User: The target is baseplate assembly protein GpW from an Enterobacterales prophage.

Target sequence: MSTGYTGMNHAGYGTLTDIDHLNQSITDIILTPEGSRVMRREYGSNLPALLDSPANEITRLRCMSAAVIAITRWEPRVAINSVDLTWRNNGSAVLSMSYLIVSTMQSASISVDIQGGKDADN

Starting nanobody: QVQLVETGGGLVQAGGSLRLSCVASGGISSNSVVGWFRQAPGKERDFVAGIRLINGSTYYQDSVKGRFTISRDNAKNTVYLQMNSLKPEDTAVYYCKAVKLTVYSNSPMPEVWGRGTLVTVSS

Co-folded model of the target and the binder:
Amino acid sequence: MSTGYTGMNHAGYGTLTDIDHLNQSITDIILTPEGSRVMRREYGSNLPALLDSPANEITRLRCMSAAVIAITRWEPRVAINSVDLTWRNNGSAVLSMSYLIVSTMQSASISVDIQGGKDADN
Amino acid sequence: QVQLVETGGGLVQAGGSLRLSCVASGGISSNSVVGWFRQAPGKERDFVAGIRLINGSTYYQDSVKGRFTISRDNAKNTVYLQMNSLKPEDTAVYYCKAVKLTVYSNSPMPEVWGRGTLVTVSS
Repeated sequence: MSTGYTGMNHAGYGTLTDIDHLNQSITDIILTPEGSRVMRREYGSNLPALLDSPANEITRLRCMSAAVIAITRWEPRVAINSVDLTWRNNGSAVLSMSYLIVSTMQSASISVDIQGGKDADN
Repeated sequence: QVQLVETGGGLVQAGGSLRLSCVASGGISSNSVVGWFRQAPGKERDFVAGIRLINGSTYYQDSVKGRFTISRDNAKNTVYLQMNSLKPEDTAVYYCKAVKLTVYSNSPMPEVWGRGTLVTVSS
């Protein structure tokens, strides 16, 4: 299974293992459709469903909001600084996020590759 | 431009209590995280407790859970650390740190430290 993310440790207070676990959690929340887990139906984000919509600015803003809502709810160890979503030519998107690790108050970043619903033939 | 001043440190007997204050002059954005760190002699500076000012979410190091409480008074630009049931191992210089979260993904997050206040817990 691909990690689906790229991140870095900006200040050296956290270990690479700790940041990898945070980035895995963030990625899982983003890519898990809300309602898809039997034991936790609210877990995840609306982002996968929103990527079925046309790749326009309104959809981009909705995706960014969905990411903020989901991460804020399900990953309390991070405080989101900023989020950005960039469309790719193949119908996929890249979600970029910078955040503060609350327990060390150090910054970090992640990029999550998100597949669109129409990306079957590549 | 934001300056942090810690007060409330001092000498206290084991089992006692102290309340530290961190006052942010120049104002502090509600989109900030404020935390307390401590440094004992010969050790690295360690996280103690933190609070996100916009929603009041709090975070604690395991060794202080149940004994320390972080709180805020946004109107006074002040964050408090109530330290109860103090132990000699809590002896340290306590520092306040603030990090302002920005809206731009490629911008550094501005951060500031206070000068520290000494807490000594005697047996």

Advisor: All structures and binding changes here come from a model's predictions of each variant's interface, not from measurements.

User: Numbering each chain sequentially, what does S107G in the binder's CDR3 do?

Advisor: It ranks level with the starting design, which remains the template. The serine only grazes target N81, and glycine makes no lasting contact, so there seems to be little to lose.

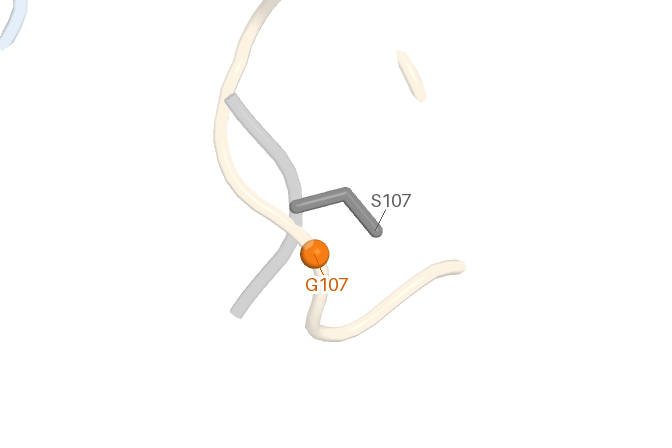
Binder S107G, with the old side chain gray and the new orange; target residues, blue in the close-ups, are too distant to be drawn here. Each close-up shows one of several predicted models, with close polar atoms joined by dashes; some don't hold up in repeat predictions, and the text doesn't count them.

User: What about M109F, in the same loop?

Advisor: The ranking hardly moves, so the template keeps M109. Methionine lies against target N81, Y99, L100 and S107, and phenylalanine retains all but S107. Another large hydrophobic side chain can apparently cover much the same surface.

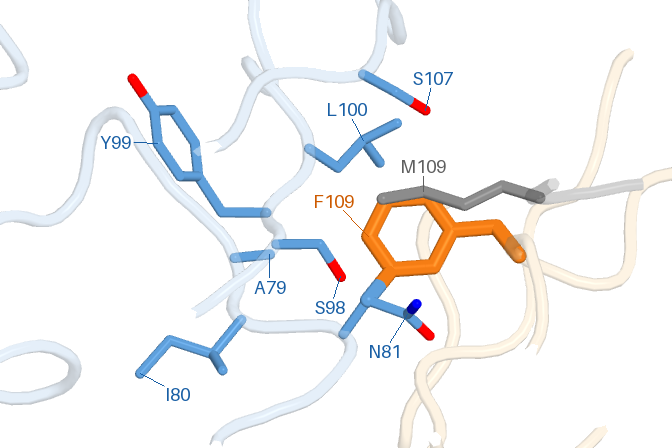
Binder M109F, with target residues including N81, Y99, L100 and S107.

User: How does G35Y in CDR1 fare?

Advisor: This candidate scores below the template. Glycine sits just within reach of target M105, and with tyrosine the binder has no reliable predicted placement. An aromatic ring may be too bulky for the space.

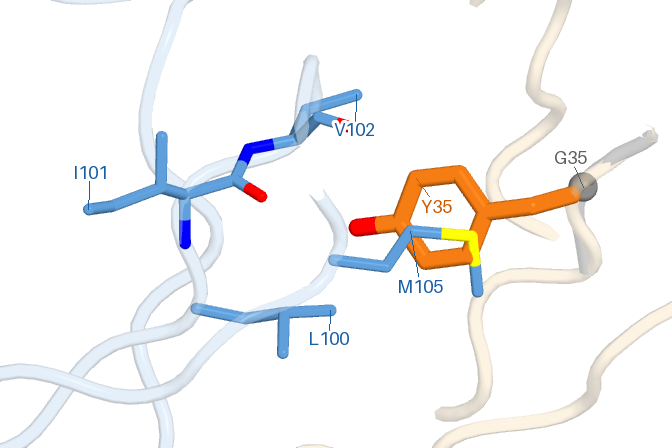
Binder G35Y laid onto the template's pose, with target L100, I101, V102 and M105.

User: And T102P in CDR3?

Advisor: It scores about the same and is not kept. Threonine hydrogen-bonds to target N81 through both backbone and side chain, while proline keeps only the backbone bond. The binder shifts: its R52 and K97 gain bonds to the backbone of target I80 and T104, and its F47 meets target V102, but some packing on target A79 and N81 goes. These changes may cancel out.

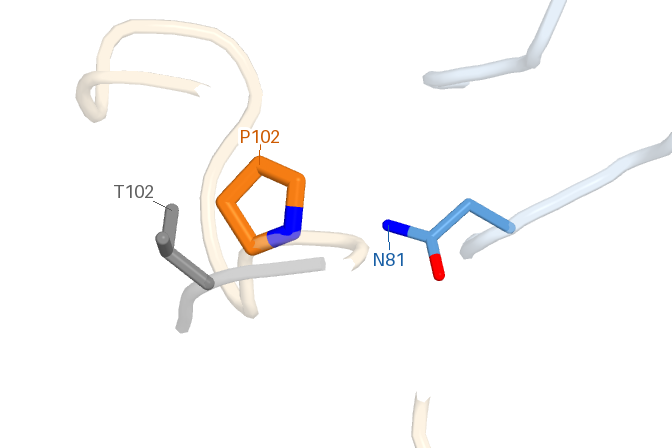
Binder T102P beside target N81, with the old binder laid onto the new pose.

User: What happens with R52N in CDR2?

Advisor: R52N is predicted to stabilize the complex and joins the template. Arginine rests against target A79, which the shorter asparagine only brushes. As the pose adjusts, binder F47 gains contact with target V102 and binder L101 leaves target A79. Removing a long, charged side chain may let the binder settle more comfortably.

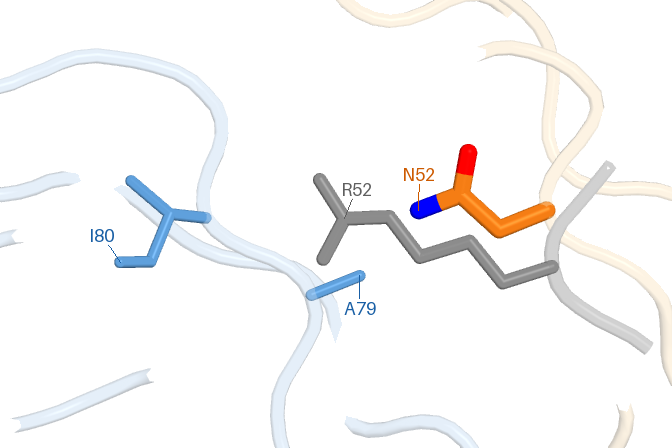
Binder R52N, with target A79 and I80.

User: On that template, what does V103L in CDR3 do?

Advisor: It leaves the rank essentially unchanged, and valine stays. Both residues only skim target N81 and S82, so the extra carbon finds no new packing.

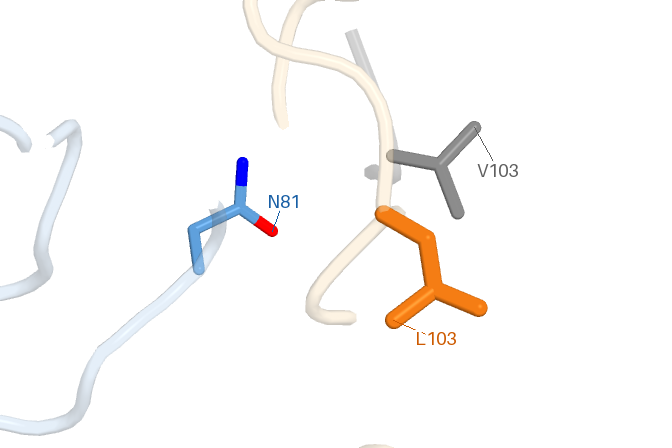
Binder V103L beside target N81.

User: How about T102N?

Advisor: It ranks far lower than the template. Threonine bonds to target N81 through backbone and side chain, whereas the asparagine candidate cannot be placed with confidence. Since proline is tolerated in the starting design, local shape may matter more here than simply offering a polar group.

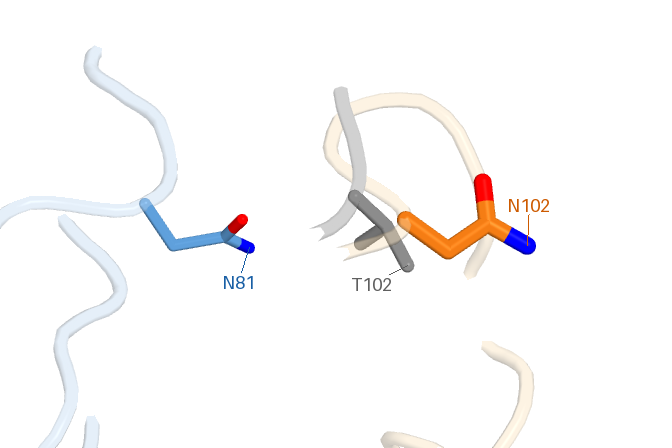
Binder T102N laid onto the template's pose, with target N81.

User: What does M109P do?

Advisor: The mutation is predicted to destabilize the complex. In this template methionine touches target N81, L100 and S107, but proline reaches only N81. The binder moves and, despite some new contacts elsewhere, loses the backbone bond from its T102 to target N81 and the packing of its V99 on target M105. Proline probably lacks the reach of methionine or phenylalanine and may also bend the loop.

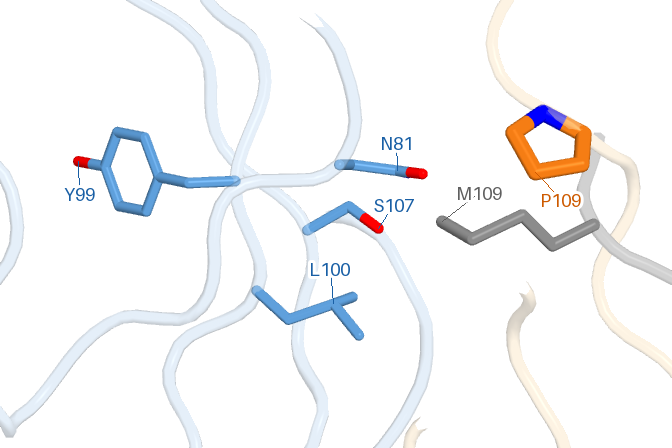
Binder M109P, with target N81, Y99, L100 and S107.

User: And T102S?

Advisor: This one scores below the template, so threonine stays. Serine has a hydroxyl too, yet the pose shifts and the hydrogen bonds to target N81 give way to a glancing contact. Threonine's branch and proline's ring both restrict the backbone, which may hold the loop in a way that serine and asparagine do not.

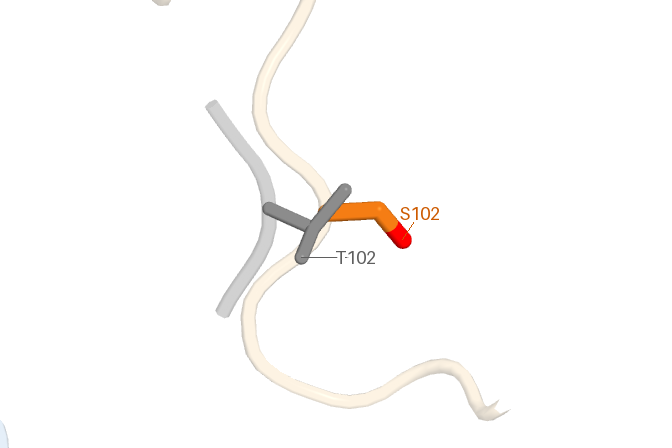
Binder T102S, with the old binder laid onto the new pose and no target residue near enough to draw.

User: How does G35I compare?

Advisor: It scores far below the template. Glycine's faint contact with target M105 is replaced by a complex too uncertain to interpret. As with tyrosine, crowding is a plausible cause, perhaps aggravated by isoleucine branching so close to the backbone.

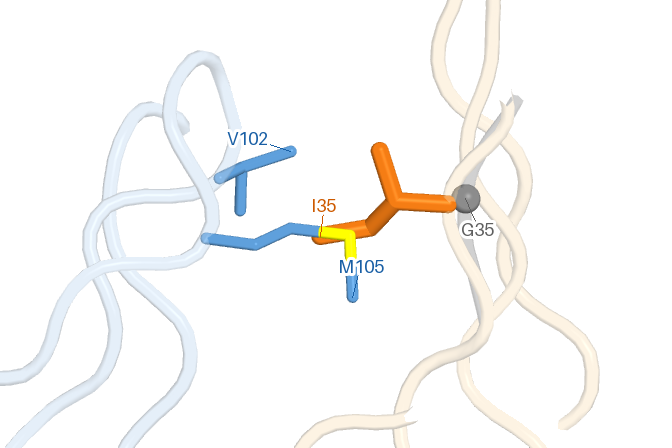
Binder G35I laid onto the template's pose, with target V102 and M105.

User: What about Y59V in CDR2?

Advisor: The candidate ranks higher and becomes the template, now carrying R52N and Y59V. Just before this mutation, tyrosine packs only against target V102, while valine also meets target P76 and R77. Binder V33 gains contact with target V102, although binder K97 loses its bond to the backbone of target M105. A compact hydrophobic side chain seems to nestle better against these target loops.

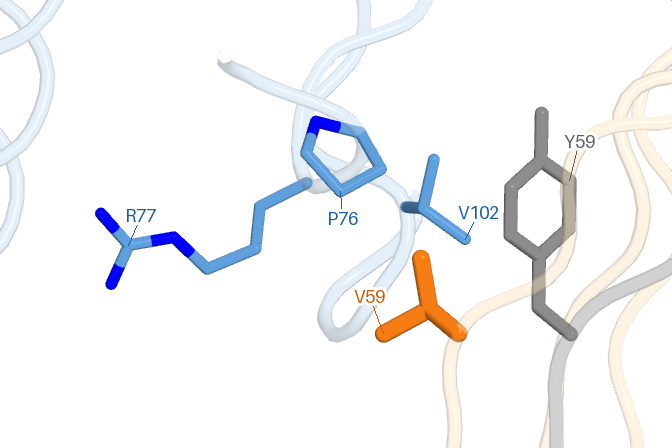
Binder Y59V, with target P76, R77 and V102.

User: And V59M at that same position?

Advisor: Methionine ranks lower, so valine is retained. It keeps target R77 and V102 but trades P76 for S103, and binder V33 loses target V102. With tyrosine also behind valine, this suggests that a short side chain suits the site better than a long one.

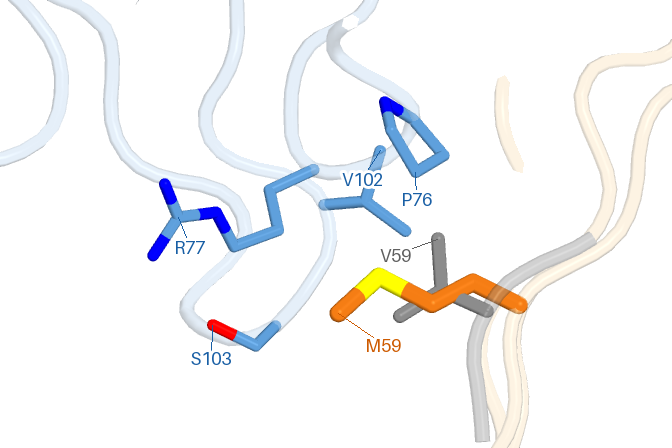
Binder V59M, with target P76, R77, V102 and S103.

User: What is the effect of L101R in CDR3?

Advisor: It is predicted to destabilize the complex severely. Leucine lies against target N81 and L100, and no dependable arrangement emerges with arginine. A long, charged side chain is probably a poor match for the space beside hydrophobic target L100.

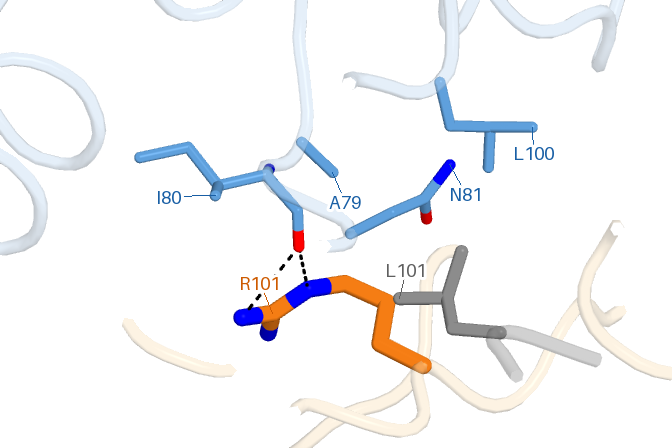
Binder L101R, with target A79, I80, N81 and L100.

User: How does V103L fare on the current template?

Advisor: Here it scores above the template and is carried forward. Valine and leucine both make a backbone hydrogen bond to target N81, so the contacts do not explain the gain. The same mutation is neutral before Y59V, which suggests that its value depends on the rest of the binder.

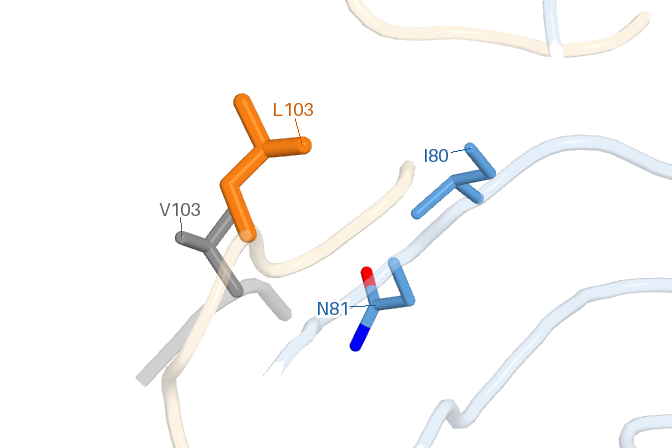
Binder V103L, with target I80 and N81.

User: What does G35A do?

Advisor: It ranks alongside the template, which keeps glycine. Alanine turns a marginal contact with target M105 into real packing, without a clear benefit. The site appears to have room for a methyl group, though not for tyrosine or isoleucine.

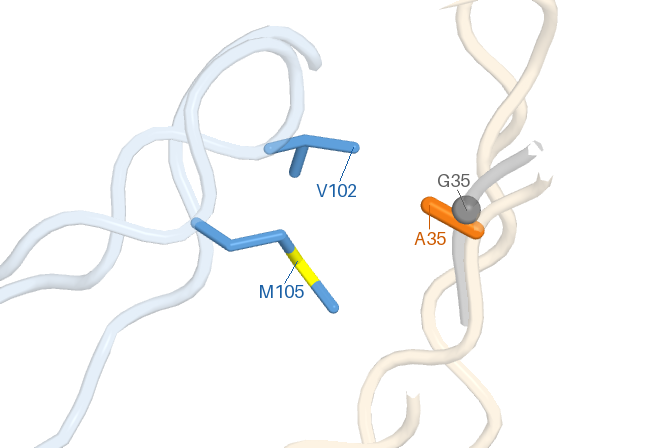
Binder G35A, with target V102 and M105.

User: How about L101I?

Advisor: That candidate ranks far lower. Both isomers contact target L100, but the neighbors suffer: binder T102 loses its side-chain bond to target N81, and binder Y104 loses its backbone bond to N81 and its packing on target S82. Moving the branch nearer the backbone may pull CDR3 out of line with that target strand.

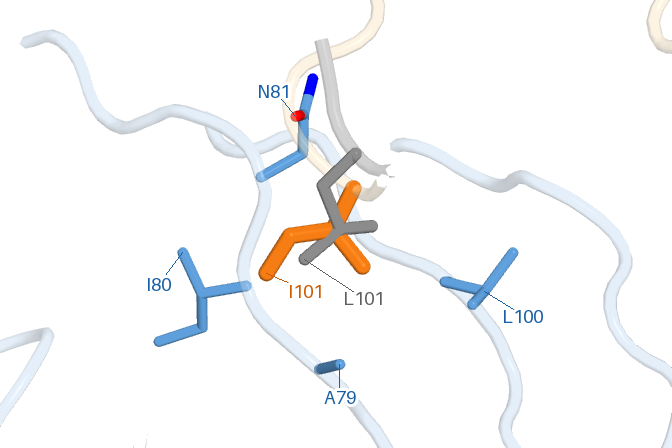
Binder L101I, with the old binder laid onto the new pose, beside target A79, I80, N81 and L100.

User: And Y104S in CDR3?

Advisor: The two score about equally, so tyrosine stays. Serine keeps a backbone bond to target N81 but gives up the packing on target S82 and V83. Binder T102 loses its side-chain bond to N81, while binder M109 gains contact with target L100 and S107, which may compensate.

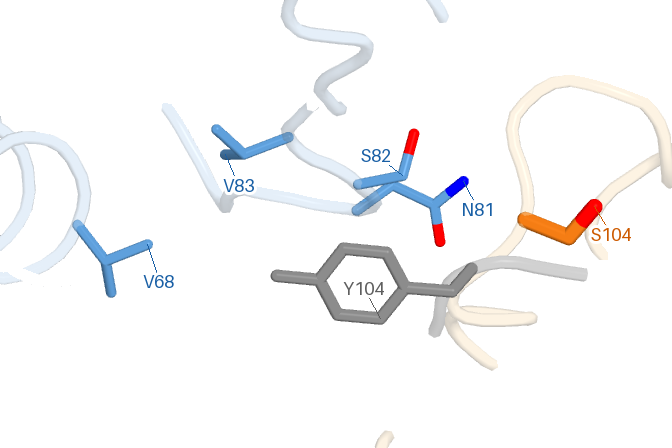
Binder Y104S, with target V68, N81, S82 and V83.

User: Which design ranks highest overall?

Advisor: The template carrying R52N, Y59V and V103L. It ranks far higher than the start, and its interface is predicted with confidence.

Final sequence: QVQLVETGGGLVQAGGSLRLSCVASGGISSNSVVGWFRQAPGKERDFVAGINLINGSTVYQDSVKGRFTISRDNAKNTVYLQMNSLKPEDTAVYYCKAVKLTLYSNSPMPEVWGRGTLVTVSS

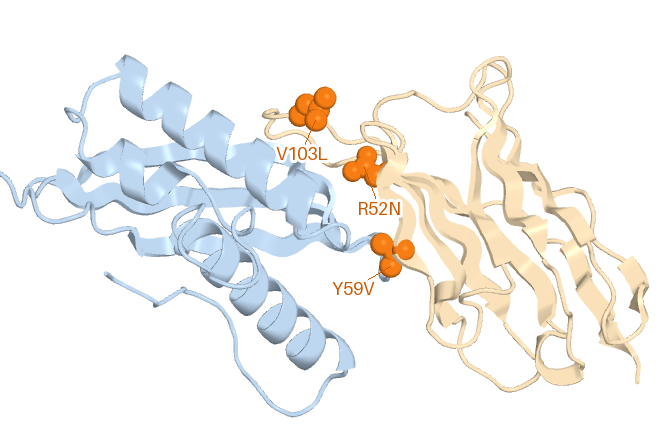
The whole final complex, with the target pale blue, the binder pale orange and the side chains that differ from the start as orange spheres.

User: What does this target want from a binder?

Advisor: The predictions favor hydrophobic cover over target L100, V102 and M105, supplied by binder V33, F37, F47, V99 and L101, with K97 also lying against M105. They also favor a CDR3 that follows the target strand at N81, bonding to it through the backbones of binder T102, L103 and Y104.

On the binder, that means leucine at 101 and threonine at 102, where proline is tolerated in the starting design. Compact valine is preferred at 59, facing target R77 and V102, as are asparagine over arginine at 52 and, once V59 is present, leucine at 103. Position 109 suits a large hydrophobic residue, 35 suits glycine or alanine, and 104 can do without its ring.

The predictions argue against bulk at 35, longer side chains at 59, arginine at 101, asparagine at 102 and proline at 109. Even conservative mutations such as L101I and T102S are disfavored, probably because they disturb the hydrogen bonds to target N81.